A tryptophan on one of the target's helices is the most distinctive residue of this site, which also takes in a short strand and a second helix rich in polar and charged side chains. The target is a response regulatory domain-containing protein from Bacteroidota, and the binder is a nanobody.

Target sequence: MPSVLIIEDELPNIQRLEKMLHVLGLDIKVTASLQTVEASIKWLKTHEQPDIIFMDIRLTDGLSFEIFSRVTITAPVIFITAYDEYALRAFEVNGVDYLLKPLEADKLEKSIRKAMSLGLQGSDAGILQLFKSMQTKQPIYRSRFLVAYRDKYILVMADEIAYFTSENKATFLITSTSQRFMIDQTLEVLEKEMDPETFFRISRQFIVSIKSIHKIHQSFNGQLKIELLPALDDSVLMSRDKSNQLKKWLDQSAM

Starting nanobody: QVQLQESGGGLVQPGGSLRLSCSASGSIRIILYMGWYRQALGKQRELVANIDNDGDTDYIDSVKGRFTISRDNAKNMVYLQMNSLKPEDTAVYFCNAKAQTEEEPGVLLHYWGQGTQVTVSS

The predicted pose of the binder on its target:
């Protein structure tokens, strides 16, 4: 008799799922229904894992994905979600089984039969990758800077920026027209704020826009030397690892 | 812990009636739903009737119109009125509750009674 664990915070949803499981006549035993992340972690640490886990994404005390950070789950997991069509593609790309609310008996049966078949179960890798993709929301990238210059403020748009550099514990913004402004952000902060399709950190001292890269020279051991515009006195020597990363970044011709 | 105690089984002639009762006791925080299952000799246990907190009921087709489930939430009782009994209704009837105890918040489990025999003589 296959065993099932239900992780769902709303009592009517628990009841509806159990009723559907019974109507399907699949001879399934529901061992427990758990309403919280913490109850689920405690249960999974103190009991044998079931043959199938049904898991809602949102629980009263957090996201059910948090369970995977604290418990190794070996049972197949079927997520129950009300997500839109785009979110469903993220499940499919990561090979994570899901069901849409409101539940449909035909789809529930199909998912159960798939989960009970021999072969590769949804590994933690696919679920962890899905969880990671949900945490990395697409941020709004910084589009402009208000910089202080003498007695005034100057607005600098992101598309006017050639590169950022760190000198003597200060950060400078260099425009395509060779203007230089001191700014408050560190290169570490800027690396997160600026659009990664346009800006790349080539060294500890430089974040450059793709348009500011004038010439790329080969050097020893797979290292690159970079000439920037507006020009610097010397080219920038990149480490071997960063040089390989830059080549991959520049060679992105298509989506 | 949740304890379920059935009563009301027995021997009856075809066409007769019986009323099963079940009481739930123990450290109960909530009972989500209660129901009756039956197991005939040599067969699998099957759901007969179910009732939730809102009074919504569900029955298997073979008992619709003959059996009525009801619930007294204040007393933690569930009842099964069985009318027009047939020999095919002969089975051990089990009370079931899906419940959460005071000791384990956020955990709902199925609890079962010992069962009561219903025999409909042919």
């Amino acid at each position: 008799m296959p065993s099932v664990l239900i992780i769902e915070d709303e009592l009517p949803n628990i009841q509806r799922l159990e009723k559907m499981l019974h109507v399907l006549g699949l001879d399934i035993k529901v061992t427990a229904s758990l309403q919280t992340v913490e109850a689920s972690i405690k249960w999974l640490k103190t009991h044998e894992q079931p043959d199938i886990i049904f898991m809602d994404i949102r629980l009263t005390d957090g996201l059910s994905f948090e369970i995977f950070s604290r418990v190794t789950i070996t049972a197949p997991v079927i997520f129950i979600t009300a997500y839109d069509e785009y979110a469903l593609r993220a499940f499919e790309v990561n090979g994570v089984d899901y069901l849409l609310k409101p539940l449909e008996a035909d789809k529930l049966e199909k998912s159960i039969r798939k989960a009970m078949s021999l072969g590769l179960q949804g590994s933690d890798a696919g679920i962890l990758q899905l969880f990671k993709s949900m945490q990395t929301k697409q941020p709004i990238y910084r589009s402009r800077f208000l910089v202080a210059y003498r007695d005034k403020y100057i607005l600098v748009m992101a598309d006017e920026i050639a590169y950022f550099t760190s000198e003597n514990k200060a950060t400078f913004l260099i425009t395509s027209t060779s203007q230089r402004f001191m700014i408050d952000q560190t290169l570490e902060v800027l690396e997160k704020e600026m659009d990664p399709e346009t800006f790349f950190r080539i060294s500890r001292q430089f974040i450059v826009s793709i348009k500011s890269i004038h010439k790329i020279h080969q050097s020893f051991n797979g290292q690159l030397k970079i000439e920037l515009l507006p020009a610097l006195d010397d080219s920038v020597l990149m480490s071997r690892d960063k040089s390989n990363q830059l080549k991959k970044w520049l060679d992105q011709s298509a989506m | 812990q949740v304890q379920l105690q059935e009563s009301g089984g027995g021997l009856v002639q075809p066409g007769g009636s019986l009323r099963l009762s079940c009481s739930a006791s123990g450290s109960i925080r909530i009972i989500l739903y209660m129901g009756w299952y039956r197991q005939a000799l040599g067969k699998q246990r099957e759901l007969v009737a179910n009732i939730d907190n809102d009074g919504d009921t569900d029955y298997i087709d073979s008992v619709k119109g003959r059996f009525t489930i009801s619930r007294d939430n204040a007393k933690n009782m569930v009842y099964l009125q069985m009318n027009s009994l047939k020999p095919e209704d002969t089975a051990v009837y089990f009370c079931n509750a899906k419940a959460q105890t005071e000791e384990e918040p956020g955990v709902l489990l199925h609890y079962w009674g010992q069962g009561t025999q219903v025999t409909v003589s042919s």

Numbering runs sequentially along each chain, without an antibody scheme. All structures and binding effects here are computed, and none is measured. Each step is compared with the parent sequence, the best design up to that point.

## Step 1: L108H

What does L108H, in CDR3, do to the binder's affinity for the target?

Result: It is predicted to lower it sharply. The parent's L108 rests against target L11 and Q35, and its backbone hydrogen-bonds to that of target S33. The variant cannot be placed with confidence, so its contacts are unknown, but a polar ring may be a poor partner for the greasy L11. The parent sequence stays.

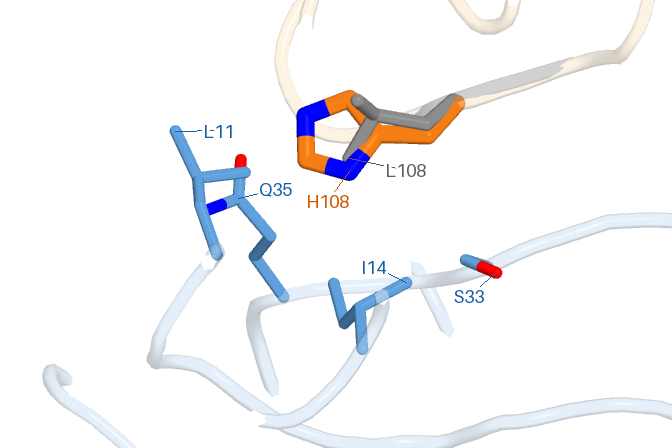
L108H, laid onto the earlier pose near target L11, I14, S33 and Q35, with the old side chain gray, the new one orange and target residues blue. Here and below, any dashes link polar atoms that lie close in one sampled model; a bond that most other predictions lack is treated as absent in the text.

## Step 2: D58Y and G106S

How does binding shift, if at all, with D58Y in CDR2 and G106S in CDR3?

Result: It shifts downward in the prediction. Binder residue 58 trades contact with target K19 for V23. S106 keeps the backbone hydrogen bond to target Q35 and also reaches T36. Either mutation could be responsible, and neither is kept.

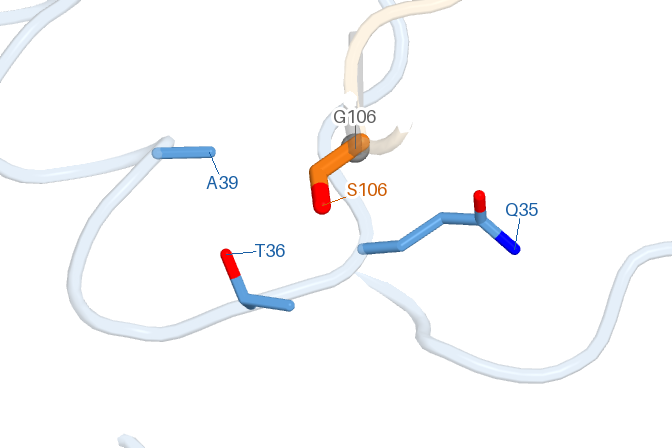
G106S with target Q35, T36 and A39.

## Step 3: D58N

What is D58N likely to do to binding?

Result: Likely diminish it. The binder's D58 lies against target K19, whereas N58 only grazes H22. The two side chains are similar in shape, which suggests that this parent benefits from a negative charge near the lysine. D58 stays.

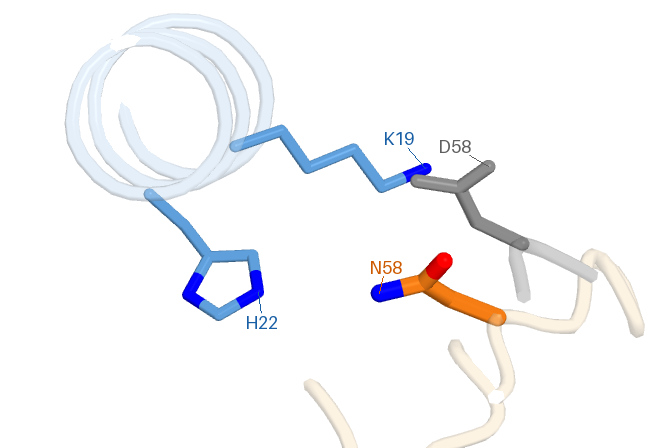
D58N with target K19 and H22.

## Step 4: G106H

What does G106H do to affinity?

Result: It raises predicted affinity. The binder keeps its backbone hydrogen bond to target Q35, and the new ring settles against T36, adding contact that glycine cannot offer. Serine also reached T36 in a losing pair, so that contact alone may not be the whole explanation. G106H joins the parent sequence.

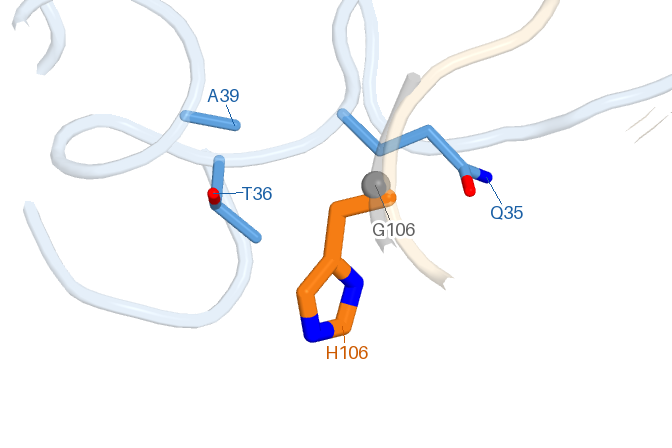
G106H with target Q35, T36 and A39.

## Step 5: Q100L

Does binding shift with Q100L in CDR3?

Result: It shifts far downward in the model. The binder's Q100 hydrogen-bonds to target Q35, which leucine cannot do and now hardly touches. Binder L108 moves from Q35 toward target I14, L32 loses I14, and D58 loses a salt bridge to target K19. The amide probably helps hold the wider interface in position, and Q100 stays.

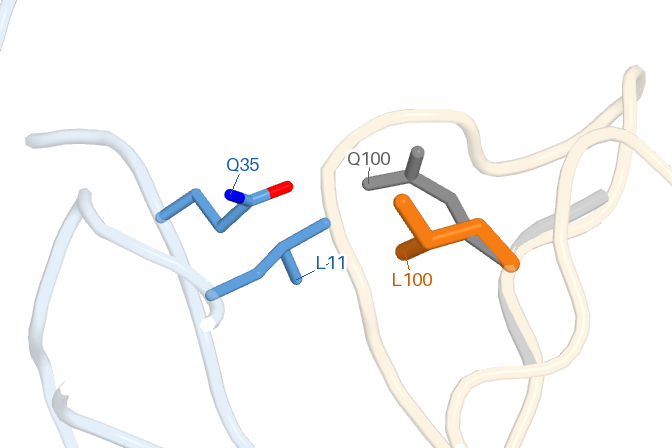
Q100L with target L11 and Q35.

## Step 6: H106I

What is H106I likely to do to binding?

Result: Likely diminish it greatly. The parent's H106 meets target Q35 and T36, but the isoleucine variant yields no reliable arrangement to inspect. Unlike glycine, serine or histidine, isoleucine branches right beside the backbone, which might hinder the backbone bond to Q35. H106 stays.

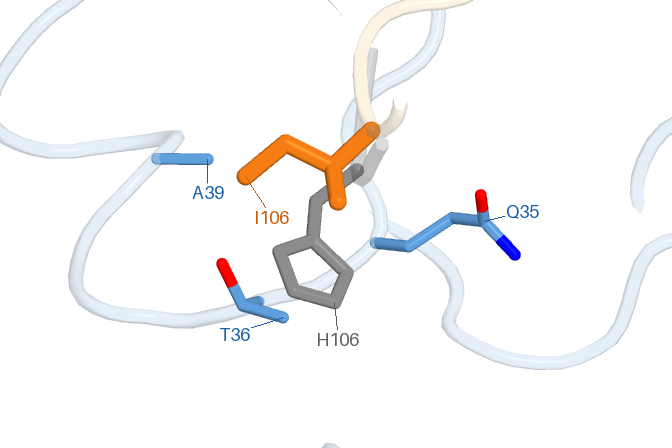
H106I with target Q35, T36 and A39.

## Step 7: D52F

What does D52F, in CDR2, do to affinity?

Result: It is predicted to raise it. The binder's D52 hydrogen-bonds to target Q15. Phenylalanine gives up that bond but lies across both Q15 and K19, whose carbon stems can plausibly support a flat ring.

Nearby, binder D56 takes over the K19 salt bridge from D58, Y33 shifts its packing from target Q15 to E18, and H110 loses its hydrogen bond to E18. D52F is carried forward.

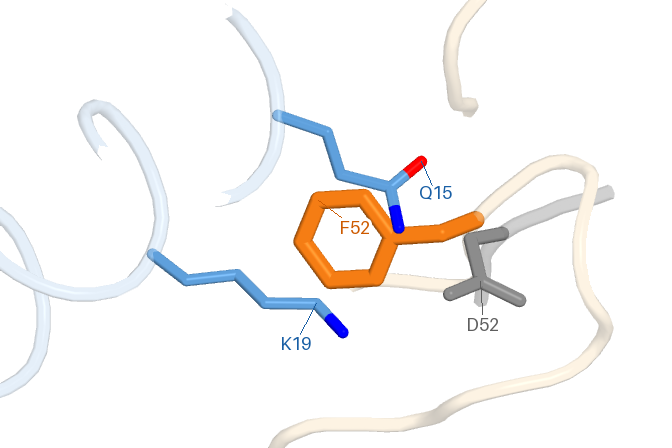
D52F with target Q15 and K19.

## Step 8: F52L and D58R

How does binding shift with F52L and D58R together?

Result: It shifts steeply downward in the prediction. Binder L52 touches target Q15 but no longer K19. R58 abandons the aspartate's hydrogen bond to target H22 and lies against K19, bringing like charges together. Both changes could hurt, and binder H110 regaining its bond to target E18 does not compensate. The pair is dropped.

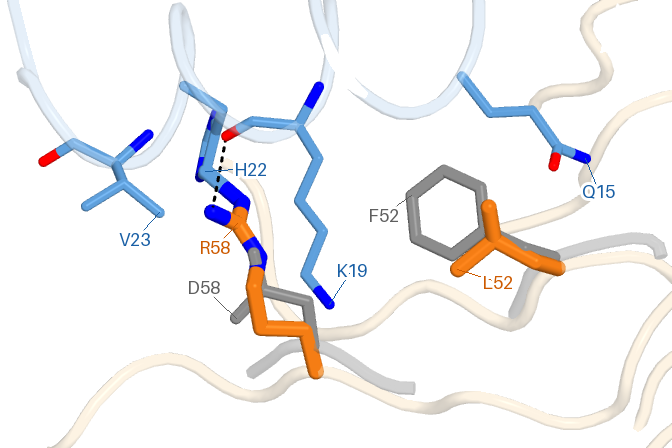
F52L and D58R with target Q15, K19, H22 and V23.

## Step 9: L108N and L109S

What are L108N and L109S, both in CDR3, likely to do to binding?

Result: Likely diminish it severely. Binder N108 still hydrogen-bonds to target S33 but leaves L11 and Q35. S109 has no lasting contact, where leucine covered target A32 and W43. Binder V107 also loses W43, and L32 loses target I14 and Q15, although H106 gains packing on Q35. Small polar side chains seem unable to replace this hydrophobic cover, though the blame cannot be divided between them. Both leucines stay.

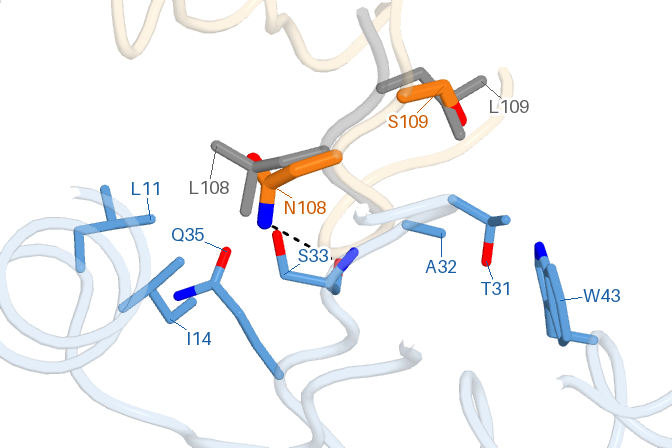
L108N and L109S with target L11, I14, T31, A32, S33, Q35 and W43.

## Step 10: D54R

What does D54R, in CDR2, do to affinity?

Result: It lowers predicted affinity. The binder's D54 accepts a hydrogen bond from target Q15, while arginine finds no stable partner. A long, positive side chain may also be unwelcome near target K19. D54 stays.

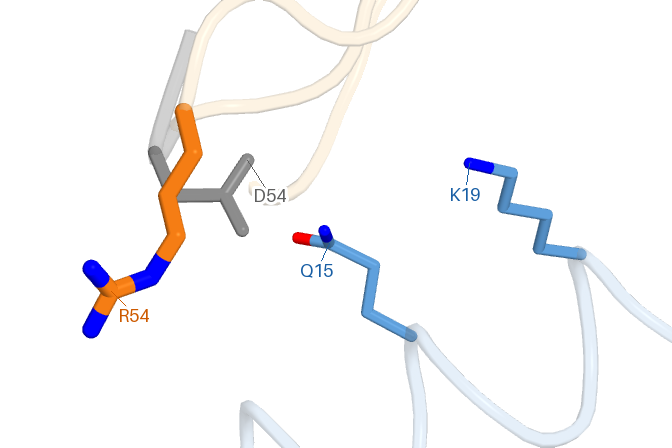
D54R with target Q15 and K19.

## Step 11: L32M and F52L

Does binding shift with L32M in CDR1 and F52L in CDR2?

Result: It is computed to shift far downward. Binder M32 touches the same target residues as leucine: L11, I14 and Q15. L52 again keeps Q15 and loses K19. That makes the missing ring the more visible suspect, but F52L is not tested alone. Neither mutation is kept.

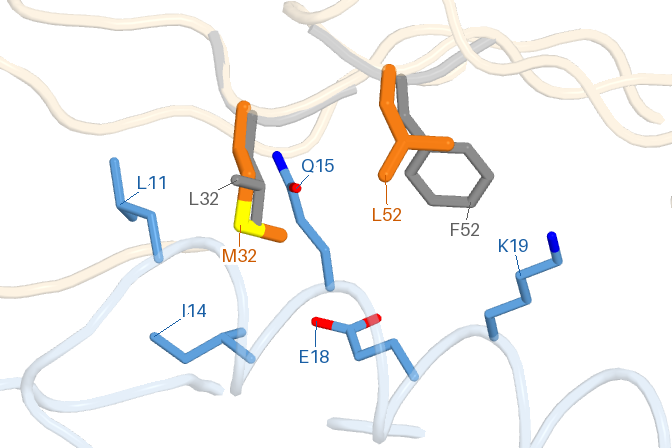
L32M and F52L with target L11, I14, Q15, E18 and K19.

## Step 12: H110Y

What is H110Y, in CDR3, likely to do to binding?

Result: Likely diminish it greatly. The binder's H110 only brushes target E18 and V30, while tyrosine hydrogen-bonds to E18 and presses on V30. Those local gains do not explain the drop. Binder L32 loses target L11 and Y33 loses its packing on E18, so the larger ring may push CDR1 out of place. H110 stays.

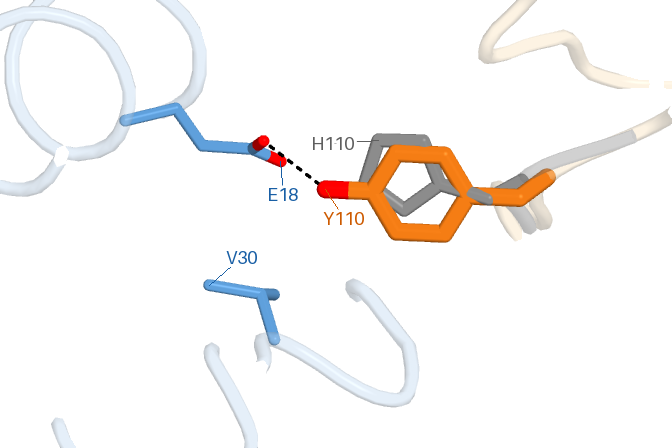
H110Y with target E18 and V30.

## Step 13: D58Y and K98Y

What do D58Y in CDR2 and K98Y in CDR3 do to affinity?

Result: They are predicted to raise it. Binder residue 98 gives up a salt bridge to target E18, but its new ring lies on A32 and S33 and hydrogen-bonds to S33, including its backbone. Y58 stays against target H22 without the aspartate's hydrogen bond.

Binder Y33 and N50 gain packing on H22, and F52 on E18, while L32 leaves target L11 and I14 and framework L47 leaves H22. D58Y was part of a losing pair earlier, but D56 now serves K19, which may make the charge at 58 dispensable. Neither mutation can be credited alone, and both enter the parent sequence.

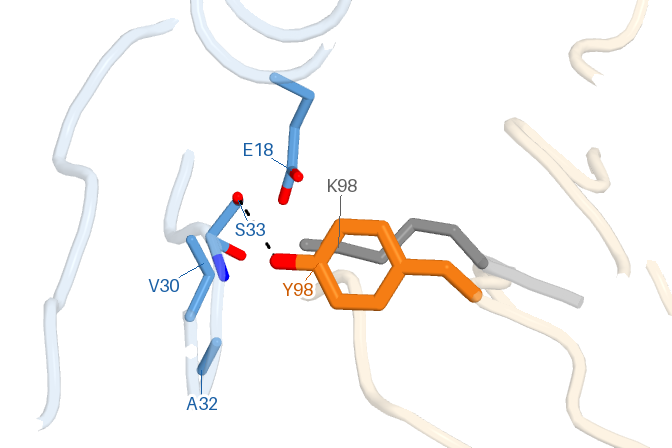
K98Y with target E18, V30, A32 and S33.

## Step 14: F52K and D56W

How does binding shift with F52K and D56W, both in CDR2?

Result: It shifts far downward in the model. The binder's F52 spans target Q15, E18, K19 and H22, whereas K52 meets only the like-charged K19. W56 touches K19 and V23 but cannot form the salt bridge. Binder Y33 and N50 lose their packing on H22, and the hydrogen bond to Q15 passes from D54 to N53. Losing the ring and the acid probably outweighs the new contacts, and the pair is dropped.

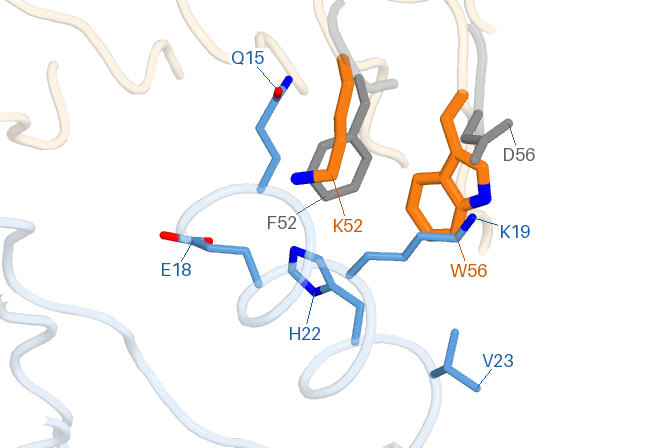
F52K and D56W with target Q15, E18, K19, H22 and V23.

## Step 15: N53R

What is N53R, in CDR2, likely to do to binding?

Result: Likely nothing meaningful. The binder's N53 scarcely meets target Q15, and R53 bonds to it through the backbone, which needs no arginine side chain. Binder D54 also gains contact with Q15, and L32 with target I14, without a clear benefit. The parent sequence stays.

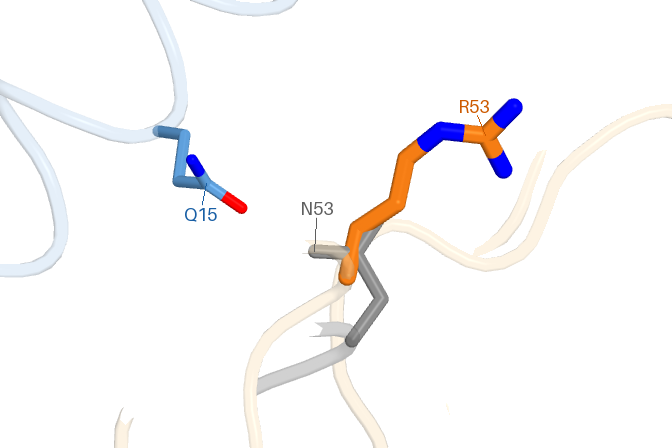
N53R with target Q15.

## What the target wants

The best design is that of step 13, carrying D52F, D58Y, K98Y and G106H. It is predicted to bind far better than the start, with a confidently modelled interface.

Final nanobody: QVQLQESGGGLVQPGGSLRLSCSASGSIRIILYMGWYRQALGKQRELVANIFNDGDTYYIDSVKGRFTISRDNAKNMVYLQMNSLKPEDTAVYFCNAYAQTEEEPHVLLHYWGQGTQVTVSS

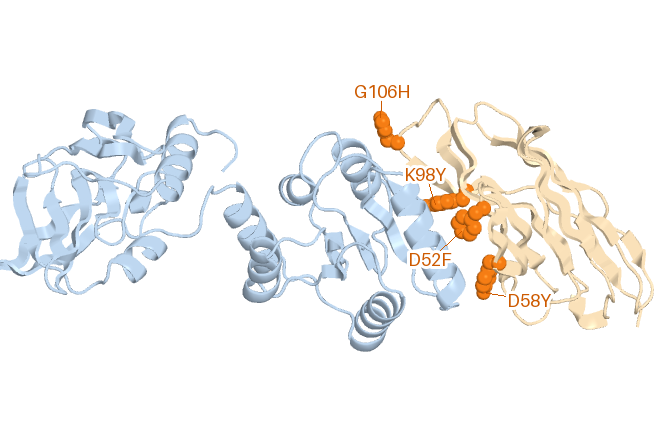
The whole final complex, with the target pale blue, the binder pale orange and side chains that differ from the start as orange spheres.

Along the target helix from Q15 to H22, the predictions favor aromatic cover edged with acids. The binder's F52 lies across the helix, Y33 bonds to E18, and Y33, N50 and Y58 gather around H22. Binder D54 and D56 pair with target K19, and D54 also bonds to Q15.

Along the target's strand and the loop after it, they favor backbone hydrogen bonds from binder L108 to S33 and from H106 to Q35. Supporting these are the binder's Y98 on A32 and S33, its Q100 amide bonded to Q35, and its H106 ring on T36. Hydrophobic binder residues cover the greasy surfaces: I30 on L11, V107 on L34, L108 on I14 and L109 on W43.

The predictions disfavor positive charges near target K19, polar replacements for the binder's CDR3 leucines, leucine at 100, isoleucine at 106 and tyrosine at 110. Every variant that gives up F52 also fares much worse, though always alongside a second mutation.